The target is the plasmid stabilization system protein from Paenibacillus: MQVVWTKSAAQSFSKIESIHFSPQETAEYKLKLFMRIEEKVIRSGKLFPSRTYKDTYYIRIDRYIVSYEPSEDGSTYIITAFKHGRQASKF

The starting design is an 85-residue minibinder: SEEEFRQAGAAVEEIAGNLLRGNFDEARRLARRFERRFPRFVSTSSILAIAIDIAASRPEDRAAIDFVVRLVRRKFREEEADLRQ

Folding the sequences together gives this model.
């Protein structure tokens, strides 16, 4: 099972910044978060479907909500959205 | 196309080589070029930026550099396989 990202989701992820961390600490956090997102998407699979959108699934990780869809052949999850939750944004 | 995939793979390996040699500024320049030349490799471009930042911040940590190089190569192969479908 593979994970890929849409351009818009990847752009949203790349914009993560923290007022509490140096650029180095932010990079290390983002690497860990990236790996945790993909692992959780694979582990969660189709367990948490959207009530609104067909063939769409959601996970929460830290303060983020990640939306994804399975590919037609079932070999890939496509991350279609990456959103900051309802808490105040960092910067 | 098959030529685009071969060129993208060669570009990833050039970046990886620069990371392993400690040429982080060159790796960053090449990663920016990769993003422009191969816009369909979105996941690979994202992980390249992260990998270079980590390697540059820990230039003497061989294990960390080896790890991020392996991660970049893995993501490229996965994304390449997806794009070929």
């Amino acid at each position: 099972m593979q994970v890929v990202w849409t351009k818009s989701a990847a752009q949203s992820f790349s914009k993560i910044e923290s007022i509490h961390f140096s650029p180095q600490e932010t990079a290390e956090y983002k690497l860990k978060l990236f790996m945790r997102i993909e692992e959780k998407v694979i582990r969660s699979g189709k367990l948490f479907p959207s009530r609104t959108y067909k063939d769409t699934y959601y996970i929460r990780i830290d303060r983020y909500i990640v939306s994804y869809e399975p590919s037609e052949d079932g070999s890939t999850y496509i991350i279609t959205a990456f959103k900051h939750g309802r808490q105040a944004s960092k910067f | 196309s098959e030529e685009e995939f071969r060129q993208a793979g060669a570009a990833v390996e050039e970046i990886a080589g620069n990371l392993l040699r400690g040429n982080f500024d060159e790796a960053r320049r090449l990663a920016r070029r990769f993003e422009r030349r191969f816009p369909r490799f979105v996941s690979t471009s994202s992980i390249l930026a992260i990998a270079i930042d980590i390697a540059a911040s820990r230039p003497e940590d061989r294990a960390a550099i080896d790890f991020v190089v392996r991660l970049v190569r893995r993501k490229f192969r996965e994304e390449e396989a997806d794009l070929r479908q």

The site combines a target strand, Q2 to W5, with a helical surface bearing hydrophobic F13, L31, F34 and M35 and acidic E28 and E38. The binder meets it with helices 3 and 4. All structures, and all effects on binding, are computed rather than measured.

## Mutant 1: I54V

What I54V does, in the prediction, is greatly boost binding. In binder helix 3, isoleucine lies against target A27, E28 and L31. Valine keeps A27 and L31, and binder I50 gains target F34. The smaller side chain may let the helix settle more closely. This mutant becomes the current lead.

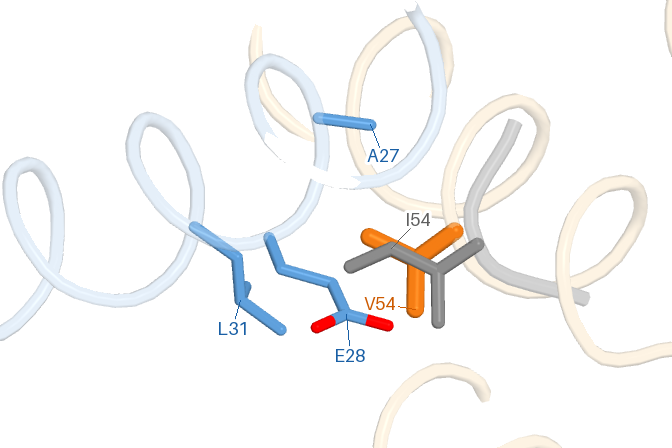
I54V, with the old side chain gray, the new one orange, and target A27, E28 and L31 blue. Only one of the repeated predictions is pictured each time, with dashes for its possible hydrogen bonds; only those that persist from model to model count as bonds in the text.

## Mutant 2: S43L

With S43L present, the binder's hold is expected to loosen sharply. The helix 3 serine hydrogen-bonds to the backbone of target W5, whereas the mutant cannot be placed reliably on the target. Leucine has no hydroxyl for that bond and may also crowd the strand. S43 stays.

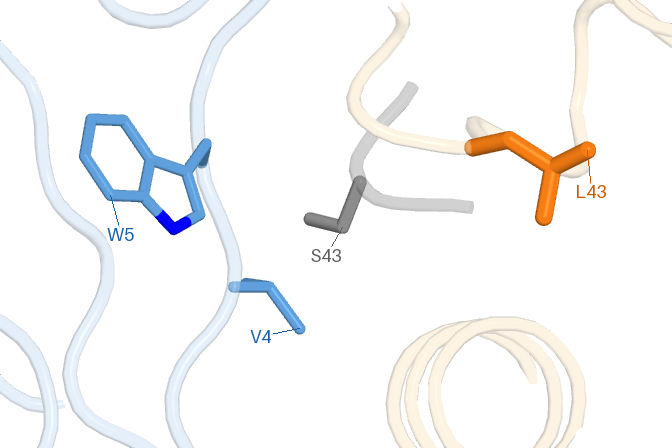
S43L, overlaid on the earlier design's pose, with target V4 and W5.

## Mutant 3: K75R

K75R in the binder greatly weakens predicted binding. From helix 4, lysine hydrogen-bonds to the backbone of target V3, rests against F34 and forms a salt bridge with E38. Arginine yields no dependable bound arrangement. It preserves the charge, so its broader, flat tip is the likely misfit. K75 is retained.

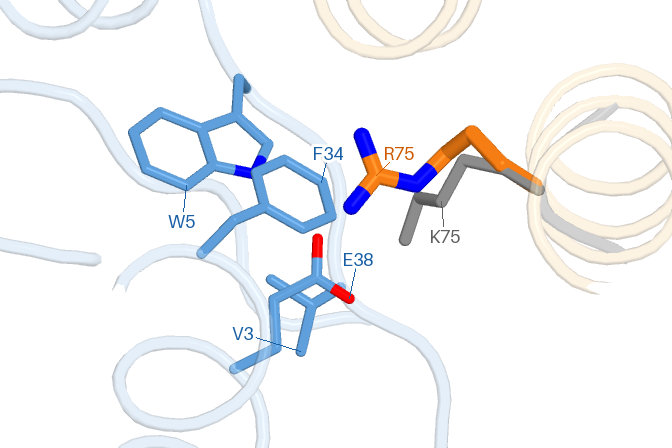
K75R, overlaid on the earlier design's pose, with target V3, W5, F34 and E38.

## Mutant 4: D82A

Modelling indicates that D82A strengthens the interface. The helix 4 aspartate contacts target V4 and hydrogen-bonds to T76, while alanine only grazes these and Q2. Binder Q85 also loses its hydrogen bond to target D73. Partly burying a carboxylate may have cost more than these bonds repaid. D82A joins the current lead.

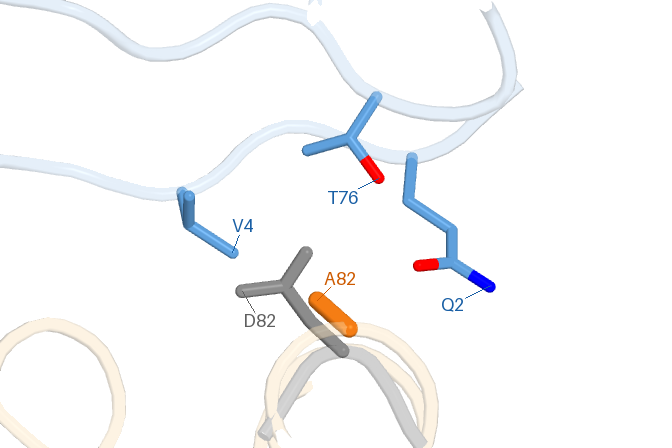
D82A with target Q2, V4 and T76.

## Mutant 5: R58Y

With R58Y, the modelled complex seems far more loosely bound. The arginine, in a binder loop, only brushes target E28, yet the tyrosine mutant has no trustworthy placement. So faint a contact does not explain the loss. The mutation is dropped.

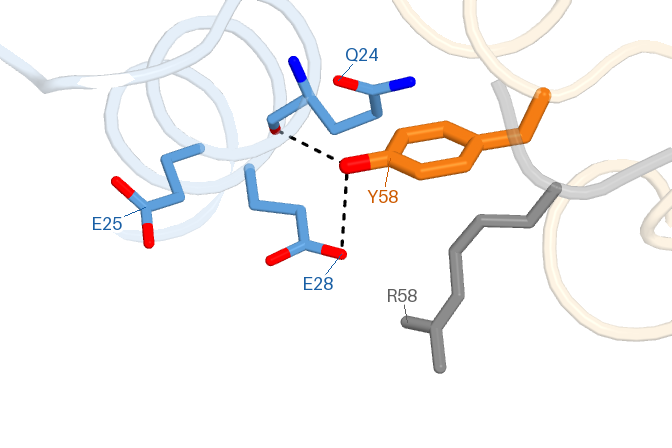
R58Y with target Q24, E25 and E28.

## Mutant 6: S46L

If S46L is made, the binder is predicted to bind far better. The helix 3 serine scarcely reaches target A10. Leucine nestles against W5, A10 and F34, and binder V42 gains contact with target W5. Leucine probably fills a hydrophobic hollow that serine left empty. The current lead now carries I54V, D82A and S46L.

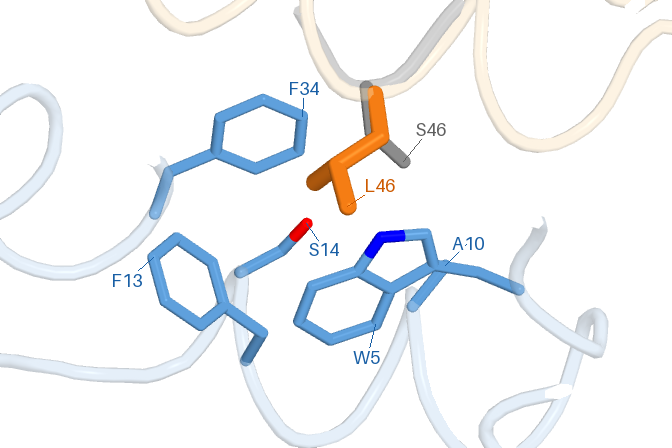
S46L with target W5, A10, F13, S14 and F34.

## Mutant 7: Q85R

What Q85R does is leave predicted binding about as it was. The binder's terminal glutamine hydrogen-bonds to target S75. Arginine adds hydrogen bonds to Q2 and T76 and a salt bridge with D73, while binder L46 gains target F13. At a chain end, flexibility and competing water may cancel such polar gains. Q85 stays.

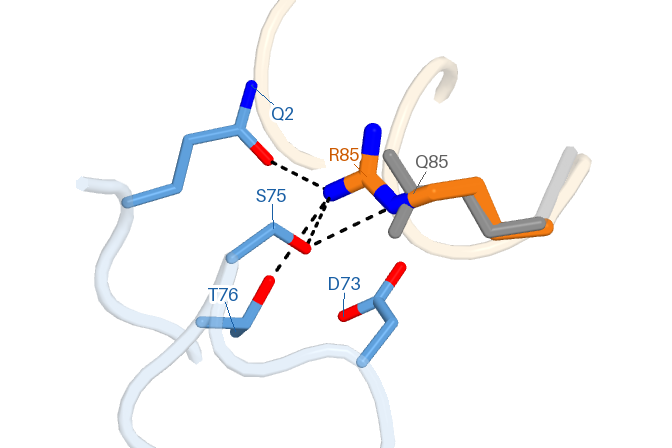
Q85R with target Q2, D73, S75 and T76.

## Mutant 8: V42L

With V42L present, the binder's hold is expected to loosen. In helix 3, valine sits against target W5 and K7. Leucine keeps K7 but trades W5 for T6, while binder L46 gains target F13. The longer side chain seems to fit less well beside the tryptophan. V42 is kept.

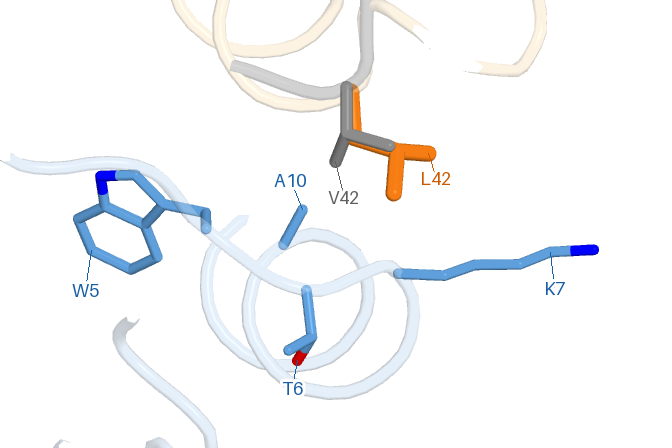
V42L with target W5, T6, K7 and A10.

## Mutant 9: A64V

A64V in the binder leaves computed binding essentially unchanged. Neither residue at this helix 4 position touches the target consistently, which probably explains the tolerance. Binder F67 loses contact with target L31 at no evident cost. The current lead stands.

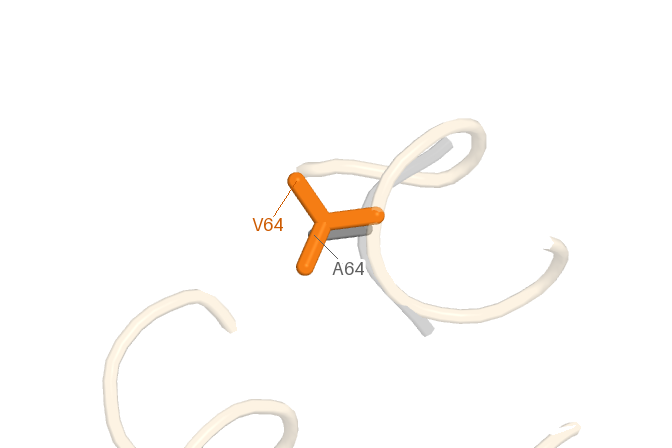
A64V, with no target residue near enough to be drawn.

## Mutant 10: S57H

Modelling indicates that S57H leaves the interface about as strong. At the end of helix 3, serine contacts target Q24, and histidine also reaches P23. Binder L46 gains target F13, while binder F67 loses target L31. These shifts may be minor or may cancel. S57 remains.

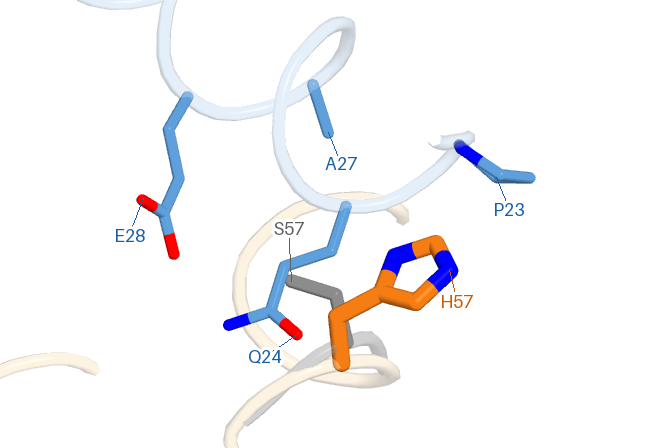
S57H with target P23, Q24, A27 and E28.

## Mutant 11: R58P

With R58P, the modelled complex seems about as tightly bound. In the current lead, the loop arginine forms a salt bridge with target E28. Proline instead leans on Q24, and binder E78 gains target Q2. The bridge appears dispensable, suggesting that the R58Y result reflects tyrosine itself more than lost charge. R58 stays.

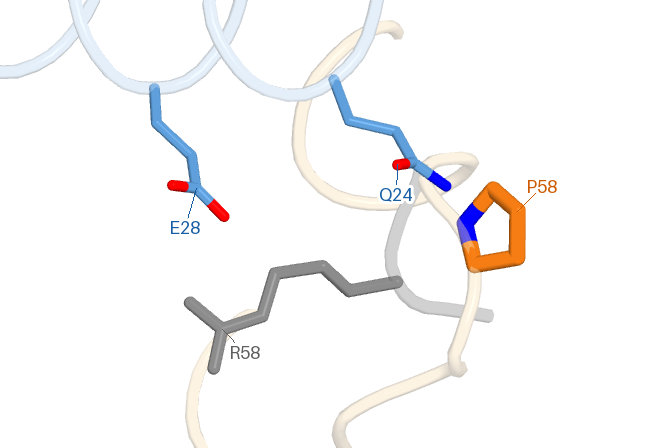
R58P with target Q24 and E28.

## Mutant 12: S57A

If S57A is made, the binder is predicted to bind about equally well. Alanine meets target Q24 just as serine does, so the hydroxyl apparently contributes little at this end of helix 3. The mutation is not carried forward.

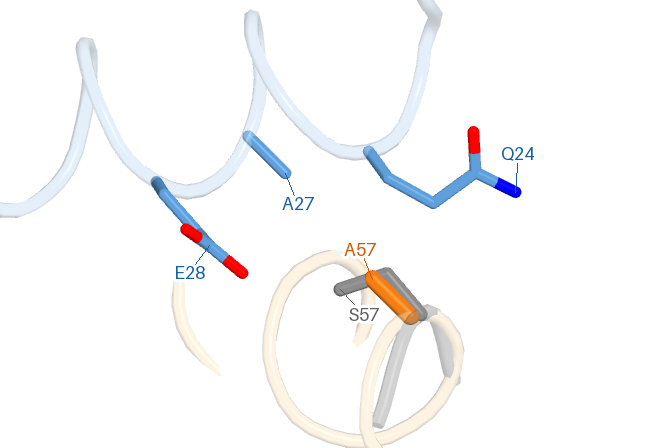
S57A with target Q24, A27 and E28.

## Mutant 13: V54S

What V54S does is leave predicted binding much as it was. Serine keeps target L31 but gives up A27. Binder V68 gains target L31 as binder F67 loses it, binder E78 gains target Q2, and binder V42 loses target W5. Taken with I54V, this suggests that compactness matters more here than hydrophobicity. V54 is retained.

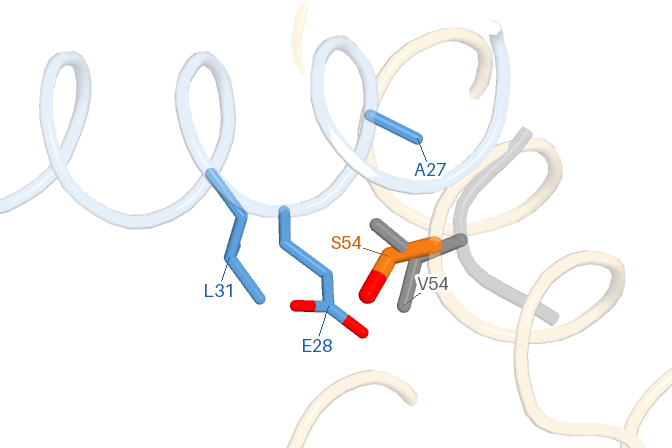
V54S with target A27, E28 and L31.

## Mutant 14: A82L

With A82L present, the binder's grip is expected to stay about the same. Leucine rests on target V4, which alanine only skims. Binder E78 gains target Q2 and no longer lies close to the like-charged target E38, while binder V42 loses target W5. The benefit of D82A therefore probably comes from removing the acid rather than reducing size. A82 stays.

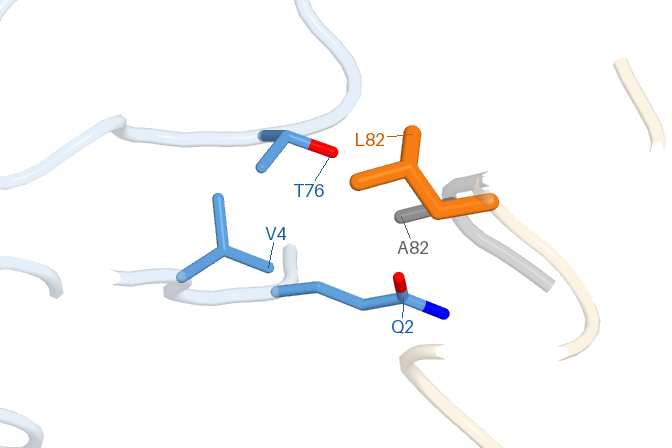
A82L with target Q2, V4 and T76.

## Mutant 15: L46M

L46M in the binder weakens predicted binding. Methionine keeps leucine's contacts with target W5, A10 and F34 and adds F13, so the contacts alone do not explain the decline. Its flexible, unbranched chain may cost more to hold in place. L46 is kept.

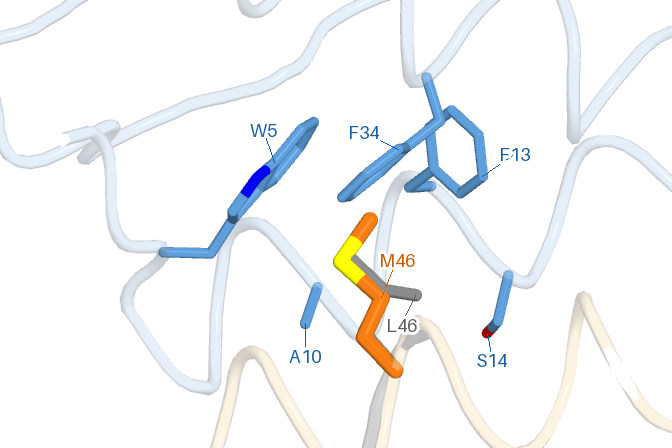
L46M with target W5, A10, F13, S14 and F34.

## Mutant 16: S57Q

Modelling indicates that S57Q roughly preserves the strength of the interface. Glutamine retains target Q24 and adds P23, and binder L46 gains target F13. As with histidine, extra reach seems to earn little at this edge of the site. The current lead is unchanged.

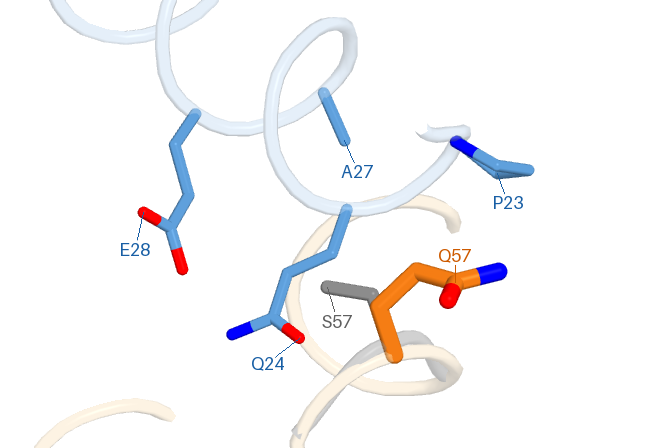
S57Q with target P23, Q24, A27 and E28.

## Mutant 17: S57P

With S57P, the modelled complex seems about as firmly bound. Proline keeps serine's contact with target Q24, which binder R58 now also touches, and binder L46 gains target F13. Proline often disrupts helices, but may be tolerated because helix 3 ends here. S57 stays.

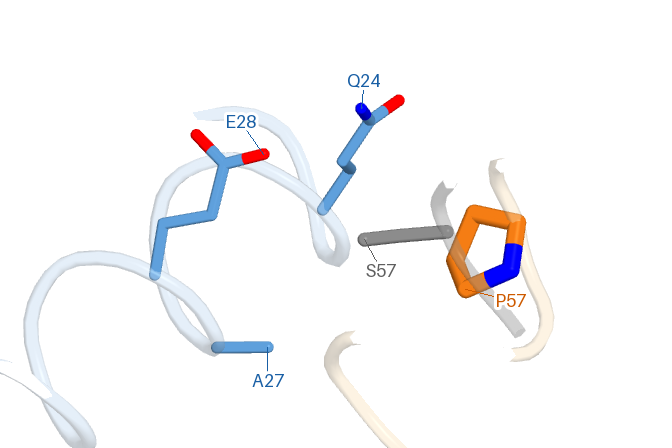
S57P with target Q24, A27 and E28.

## Mutant 18: L46V

If L46V is made, the binder is predicted to bind far worse. Valine keeps target A10 and F34 and gains F13, but loses W5. It is probably too short to reach the tryptophan, and its branching near the backbone suits a helix less well. L46 is retained.

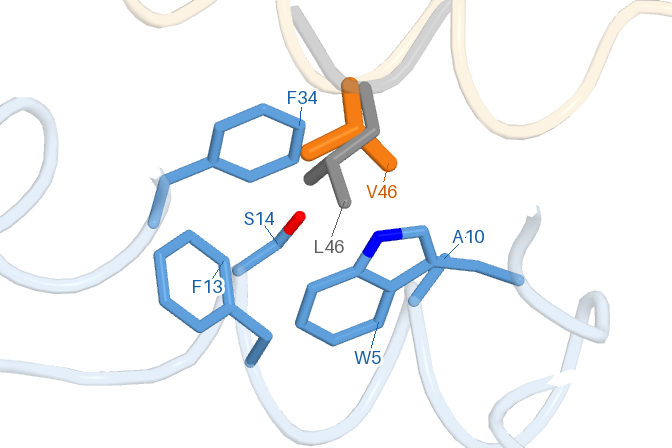
L46V with target W5, A10, F13, S14 and F34.

## The resulting design and the target's preferences

The best design of the series combines S46L, I54V and D82A, and is predicted to bind far better than the start: SEEEFRQAGAAVEEIAGNLLRGNFDEARRLARRFERRFPRFVSTSLILAIAIDVAASRPEDRAAIDFVVRLVRRKFREEEAALRQ

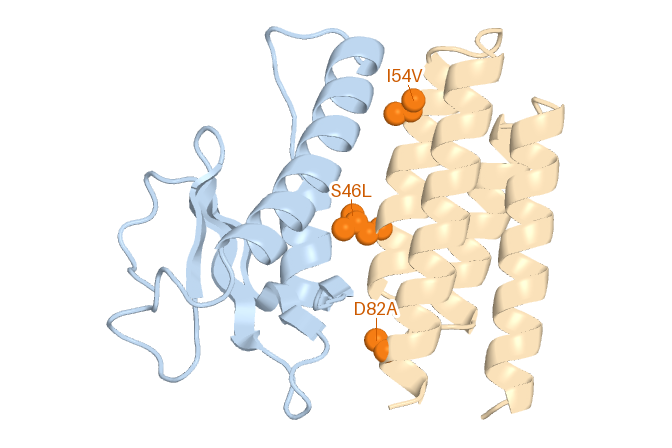
The whole final complex, with the target pale blue, the binder pale orange, and the side chains that differ from the start as orange spheres.

The predictions favor a closely fitted hydrophobic face. Binder V42, L46, I47, I50 and V54 cover target W5, A10, F13, A27, L31 and F34, while binder F67 and L71 meet target M35. Leucine is the preferred residue of those tried at binder position 46, valine outperforms leucine at 42, and position 54 suits something compact, such as valine or serine. The other residues of this face were not varied.

The predictions also favor keeping binder S43 and K75, which hydrogen-bond to the backbone of the target strand, with K75 also pairing with target E38. Binder position 82 does better with alanine or leucine than with aspartate. Positions 57, 64 and 85 tolerate the mutations tried, and added contacts at 57 and 85 bring no predicted gain.

The choices to avoid in the binder are serine, valine or methionine at 46, leucine at 42 or 43, isoleucine at 54, tyrosine at 58, arginine at 75 and aspartate at 82.